Designing a minibinder against a phosphoglucose/phosphomannose isomerase

The target is the SIS domain of the bifunctional phosphoglucose/phosphomannose isomerase from Aquifex aeolicus.

Target sequence: IAKDLTPYKGIVFCGMGGSGIIGSFASKWLEHRSFNKPTFVVKDYTLPPFVDRDYLVFCISYSGNTEETLSNFEEAIGRGIKPLCITSNGKLMERAKEEGCEIYEVPKGFQPRYSLGFMLSKVLNLLGVDKDEL

Starting binder sequence: DLEEKAKELAKKILEKYSDFVKKYDFDGEIEVEQDDDGNYVAFIPSEKGFALFLILMPDVDEDEELDEDIPYDLLFVNLNVDDPDSVKLIGKN

Co-folded model of the target and the binder:
Amino acid sequence: IAKDLTPYKGIVFCGMGGSGIIGSFASKWLEHRSFNKPTFVVKDYTLPPFVDRDYLVFCISYSGNTEETLSNFEEAIGRGIKPLCITSNGKLMERAKEEGCEIYEVPKGFQPRYSLGFMLSKVLNLLGVDKDEL
Amino acid sequence: DLEEKAKELAKKILEKYSDFVKKYDFDGEIEVEQDDDGNYVAFIPSEKGFALFLILMPDVDEDEELDEDIPYDLLFVNLNVDDPDSVKLIGKN
Repeated sequence: IAKDLTPYKGIVFCGMGGSGIIGSFASKWLEHRSFNKPTFVVKDYTLPPFVDRDYLVFCISYSGNTEETLSNFEEAIGRGIKPLCITSNGKLMERAKEEGCEIYEVPKGFQPRYSLGFMLSKVLNLLGVDKDEL
Repeated sequence: DLEEKAKELAKKILEKYSDFVKKYDFDGEIEVEQDDDGNYVAFIPSEKGFALFLILMPDVDEDEELDEDIPYDLLFVNLNVDDPDSVKLIGKN
């Protein structure tokens, strides 16, 4: 079920490596569809200071143990943001459960590179992207 | 531009799967990104709710040329379902 994006100033995708590609693809896709809010991809330990509760934040880590993404998660929590977490296991899943964040579980047993399609599908569905317009 | 070269290589590789590409209408624009491990991932969606992910895996220890002999996996993804069987390997090198 898609998120209502009306209250958000923009969308922030946090993820590294293969998980970072998901945010990049989603961002490019939204630009092609003339999405009217800015998107940001964060591949760093630091969540940019402008990110506040008016941003929809994704934390994407297949393993759930990516140090940069966990840092972004904890910074978001400290700012009163509850990120949408896409993961299969690990500390991110544990912390997301403890903080009452929404978790979109990638089934265990995938090779990490095979999970890309599943993770992108989750992101696009949450953003209400009609895949038929691709 | 390495992303553009990767996009051109993806197009060339997909010619080898042209019957499959036509069957599912994979005629959208190819989007390519490089991950931090040096792999190039090409994303090709279909109007029918399917997608192709072509993962190009050049040797990370060398200055590599992108050509048809680098390893790749071609994954077919059903974006309409939410389970592990939605992803299938349909080609590789």

All structures and binding effects here are computed predictions, with no experimental measurement behind them.

What happens with Ile55Glu, in the binder's third strand, where isoleucine rests against target Arg113?

The mutation is predicted to diminish binding, so the starting design remains the incumbent, the best so far. Glutamate still touches Arg113 but forms no salt bridge, and binder Asp36 and Val77 lose contacts. Binder Asp73 already pairs with that arginine, so a second acid may add little while sacrificing nonpolar surface.

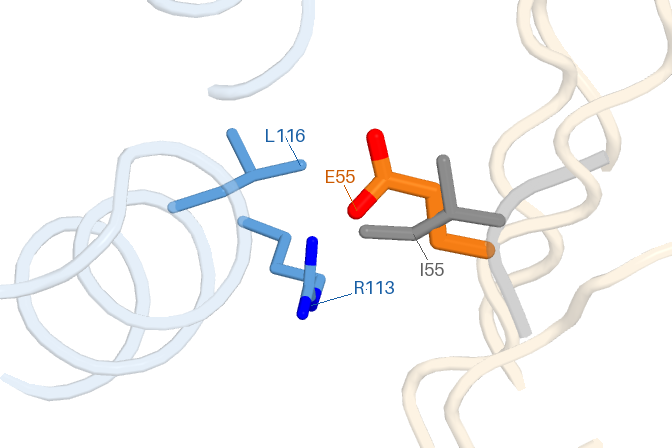
Ile55Glu near target Arg113 and Leu116, with the old side chain gray, the new one orange and target residues blue. Here and below, any dashes link polar atoms that lie close in one sampled model; only those that persist from model to model count as bonds in the text.

How does Asp82Tyr fare, replacing a binder loop aspartate that lies against target Lys122 and forms a salt bridge with it?

It brings a large predicted loss and is dropped. The binder can no longer be placed reliably on the target, so its new contacts are unknown. The bulky ring may be hard to accommodate here.

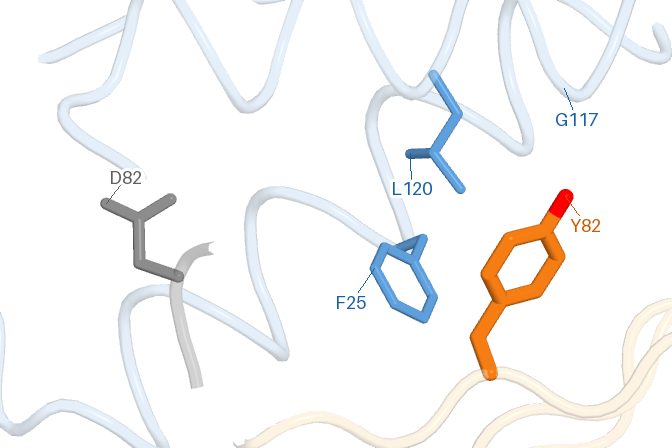
Asp82Tyr with target Phe25, Gly117 and Leu120, the old binder overlaid on the new pose.

What about Glu31Asn, in the binder's first strand, where glutamate hydrogen-bonds to target His32?

Predicted binding is about the same, and the incumbent stays. Asparagine gives up that bond and settles against target Phe25 and Lys28, while binder Glu47 gains a salt bridge to target Arg33. The contacts made and lost probably balance.

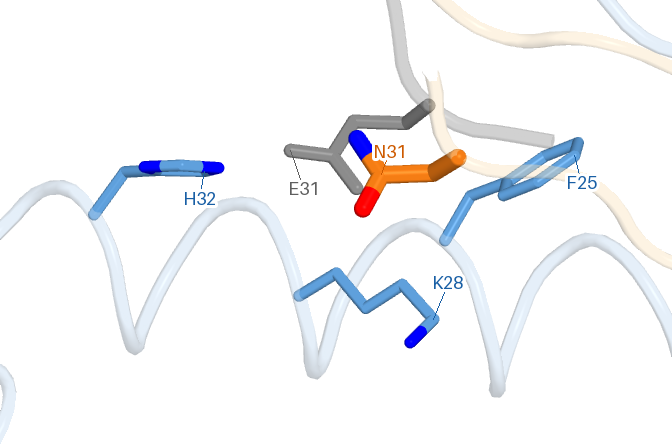
Glu31Asn beside target Phe25, Lys28 and His32.

Binder Leu89, in the fifth strand, only grazes target Tyr114. What does Leu89Asn do?

It makes no clear difference to predicted binding and is not kept. The binder shifts, but asparagine likewise just brushes Tyr114, suggesting that this position contributes little.

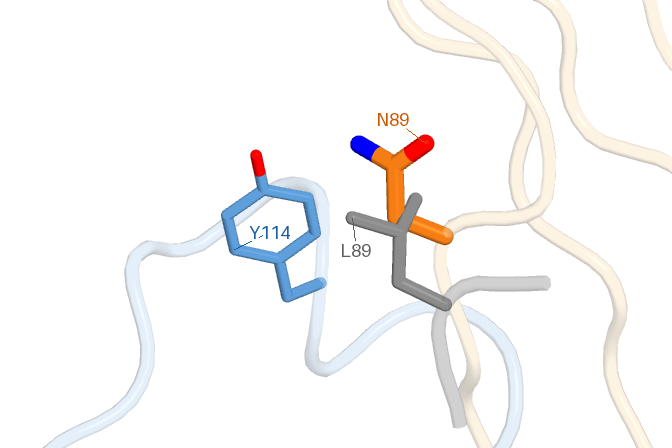
Leu89Asn near target Tyr114.

What follows from Val32Pro, at a first-strand binder valine that skims target Phe25 and Lys28?

The candidate is predicted to bind about as well as the incumbent, which stays. Proline has no lasting target contact, and the binder moves, trading some contacts for others. Proline often disrupts strands, yet no net cost appears here.

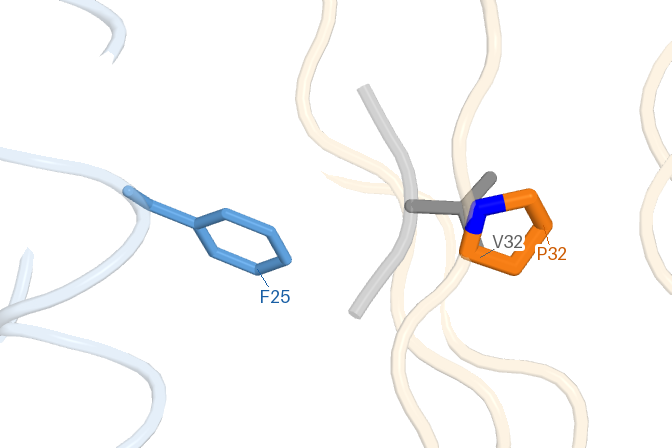
Val32Pro near target Phe25.

How does Asp82Ala compare, removing the binder loop's salt bridge to target Lys122?

Predicted binding holds level, and aspartate is retained. Alanine still touches Lys122 and hydrogen-bonds to it through the binder's backbone. The charge therefore seems dispensable, which points to size or shape as the trouble with tyrosine.

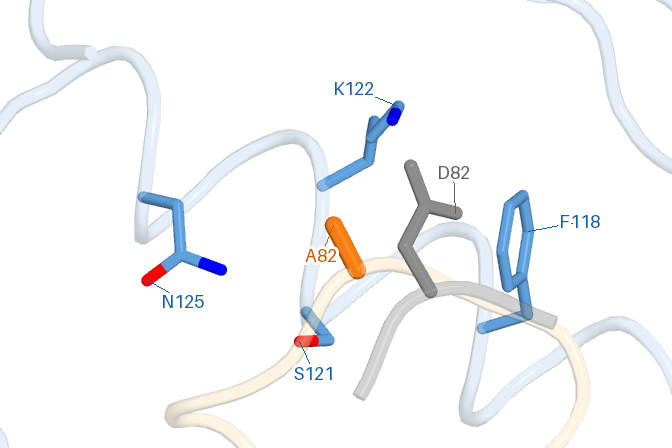
Asp82Ala among target Phe118, Ser121, Lys122 and Asn125.

Binder Glu29 sits in a loop with no consistent target contact. What comes of Glu29Tyr?

This mutation is predicted to boost binding, and the candidate becomes the incumbent. Tyrosine lies against target Trp29 and His32 and hydrogen-bonds to the backbone of target Lys28. An aromatic ring plausibly suits these ring-bearing helix residues, outweighing contacts lost at binder Asp36 and Leu79.

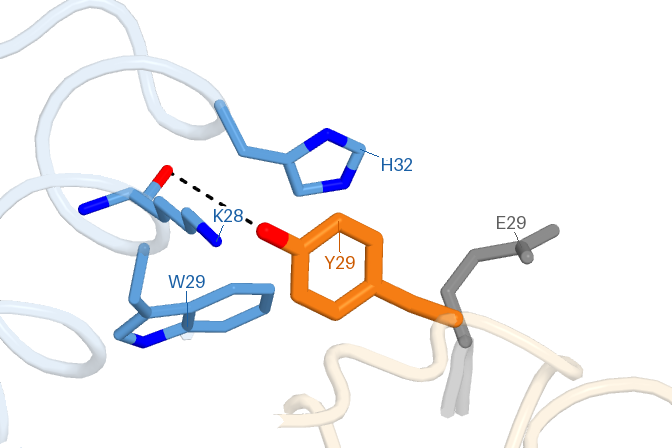
Glu29Tyr beside target Lys28, Trp29 and His32.

What does Gly49Met do in the binder's third strand, where glycine scarcely reaches target Leu134?

Predicted binding hardly moves, so glycine stays. Methionine reaches target Trp29, Val129, Lys131 and Leu134, but binder Tyr29, Val41 and Phe53 each lose a contact. The added packing may come at the expense of existing packing.

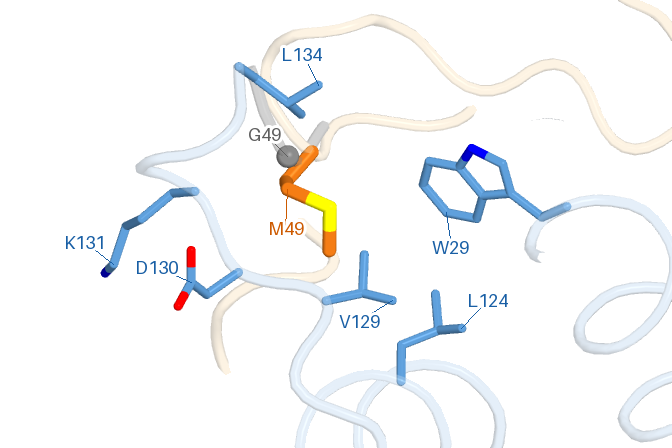
Gly49Met among target Trp29, Leu124, Val129, Asp130, Lys131 and Leu134.

In the incumbent, first-strand Glu31 now touches target Phe25 and Lys28 and forms a salt bridge with the lysine. What is the effect of Glu31Asp?

The result is a large predicted gain, carried forward alongside Glu29Tyr. Aspartate keeps the same partners and the salt bridge, while binder Glu47 picks up contact with target Arg33. The shorter acid may hold its charge in place with less flexibility, though the contacts do not explain so large a gain. Uncharged asparagine, similar in length, gave no benefit, but it was tried before binder Tyr29 was present.

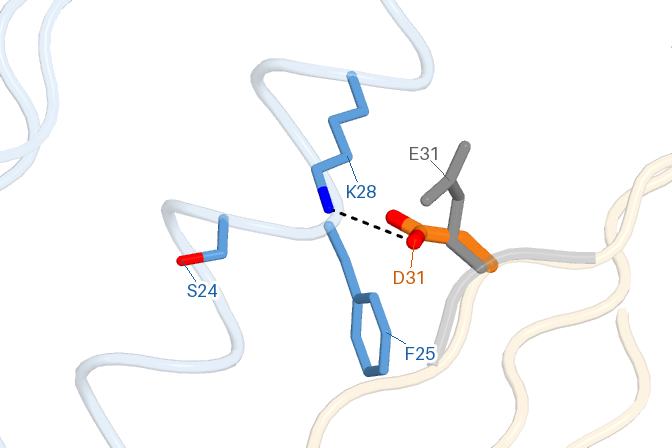
Glu31Asp beside target Ser24, Phe25 and Lys28.

What about Phe50Pro, at a third-strand binder residue that leans on target Leu134?

A predicted loss follows, and the incumbent stands. Proline only brushes target Asp130, Lys131 and Leu134. The binder shifts, its Tyr29 and Phe43 leave target Trp29, and its Glu33 loses a salt bridge to target Lys28. Removing the ring, distorting the strand or both could be responsible.

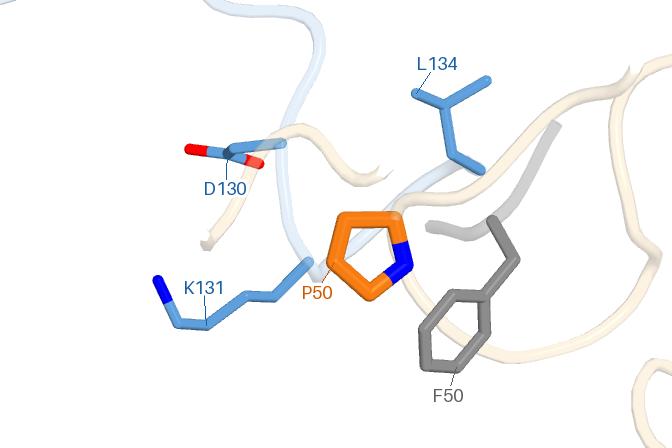
Phe50Pro with target Asp130, Lys131 and Leu134, the old binder overlaid on the new pose.

Binder Gln34, in the first strand, makes only glancing contact with target Ile21. How does Gln34Val fare?

It yields a slight predicted gain and joins the incumbent. Valine is just as marginal to the interface, so contacts do not explain the result. Its branched side chain generally favors strands and may steady this one.

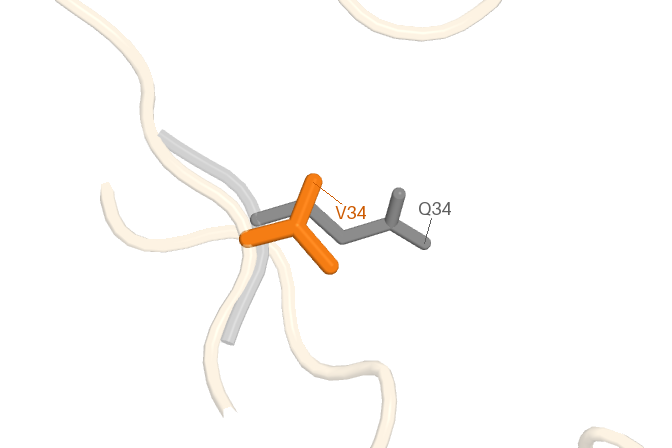
Gln34Val, with no target residue close enough to draw.

What happens with Pro45Tyr, in the binder's second strand, where proline sits against target Trp29?

Binding is predicted to diminish, so proline stays. The new tyrosine touches target Trp29 and His32, but binder Tyr29 loses its hold on that tryptophan, and binder Asp31 loses its salt bridge. The two tyrosines may be competing for one patch.

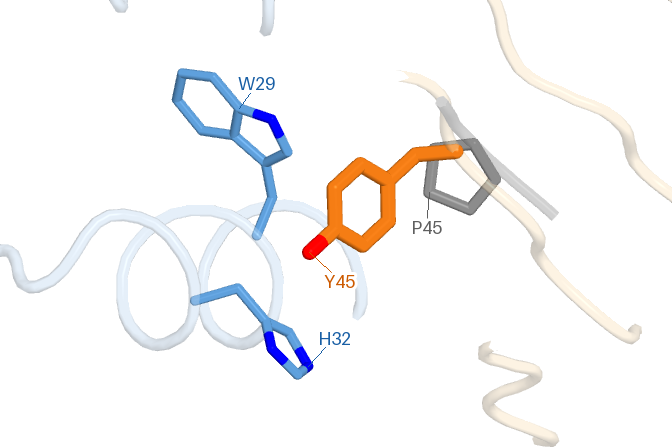
Pro45Tyr beside target Trp29 and His32.

Binder Phe43, in the second strand, nestles against target Phe25, Trp29 and Leu120. What does Phe43Ala do?

The predicted loss is large, and the mutation is discarded. Alanine reaches only Phe25, the binder shifts, and its Tyr29 parts from target Trp29 and His32. The phenylalanine ring probably fills a hydrophobic space between target helices and helps position its neighbors.

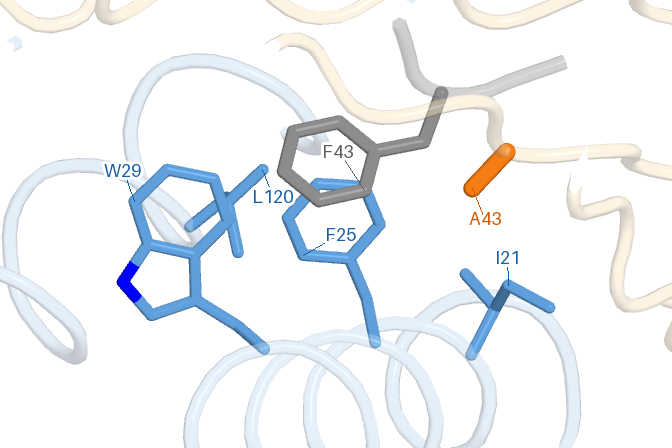
Phe43Ala among target Ile21, Phe25, Trp29 and Leu120.

How does Pro84Asp compare, at a binder loop proline touching target Phe110 and Phe118?

Predicted binding is essentially unchanged, and proline is retained. Aspartate contacts target Pro107 and Phe110 instead. This site may be exposed enough for a charge to stay hydrated.

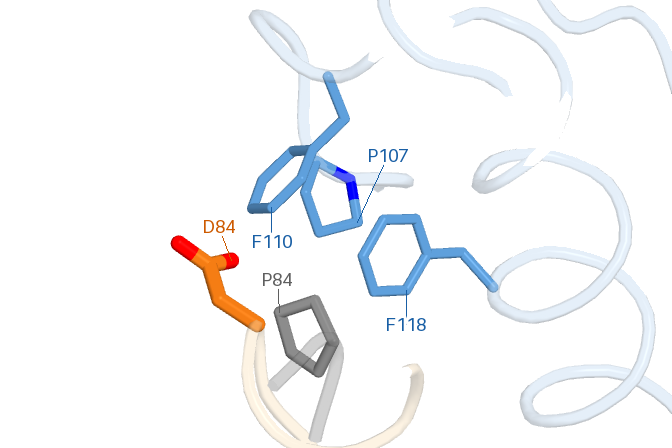
Pro84Asp near target Pro107, Phe110 and Phe118.

What comes of Tyr29Trp, where the binder's loop tyrosine touches target Trp29 and His32 and now hydrogen-bonds to the backbone of target Trp29?

Neither a clear gain nor a clear loss is predicted, so tyrosine stays. The larger ring spans target Phe25, Lys28, Trp29 and His32 but lacks that hydrogen bond. The binder also shifts, drawing its Glu33 and Val41 off target Phe25. Either aromatic side chain seems to serve.

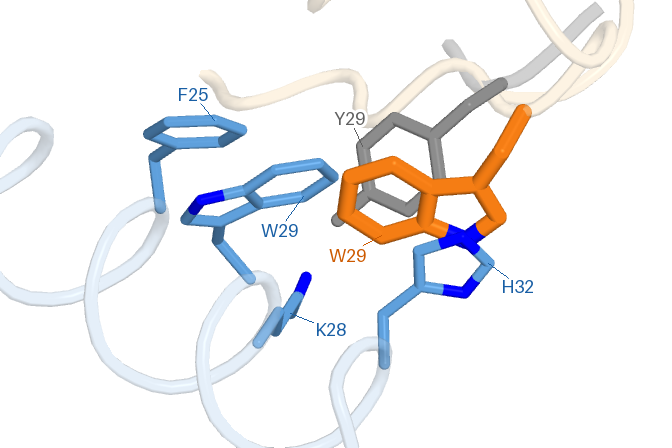
Binder Tyr29Trp beside target Phe25, Lys28, Trp29 and His32.

The best design overall carries Glu29Tyr, Glu31Asp and Gln34Val, with a confidently modelled interface and a large predicted gain over the start.

Its sequence is: DLEEKAKELAKKILEKYSDFVKKYDFDGYIDVEVDDDGNYVAFIPSEKGFALFLILMPDVDEDEELDEDIPYDLLFVNLNVDDPDSVKLIGKN

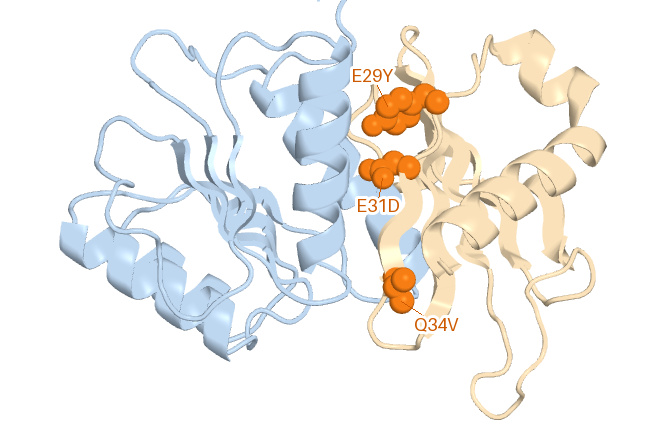
The whole final complex, with the target pale blue, the binder pale orange and side chains that differ from the start as orange spheres.

What does this target want from a binder?

The predictions favor a hydrophobic sheet face laid across the target's helices. Binder Val41, Phe43 and Phe53 together cover target Ile21, Phe25, Trp29, Leu116 and Leu120. Of these three, only Phe43 was varied, and its bulk appears central. Beside this core, the predictions favor an aromatic residue at binder position 29 against target Trp29 and His32, a short acid at 31 paired with target Lys28 and, slightly, valine at 34. Binder Glu33 and Asp73 add modelled salt bridges to target Lys28 and Arg113, respectively, though neither was mutated.

Among the binder residues compared, the predictions prefer proline to tyrosine at 45, phenylalanine to proline at 50, isoleucine to glutamate at 55, and a small side chain, charged or not, to tyrosine at 82. Positions 32, 49, 84 and 89 tolerate the mutations tried without predicted benefit. Above all, the predictions argue against hollowing out the aromatic core or adding bulk that disturbs contacts already in place.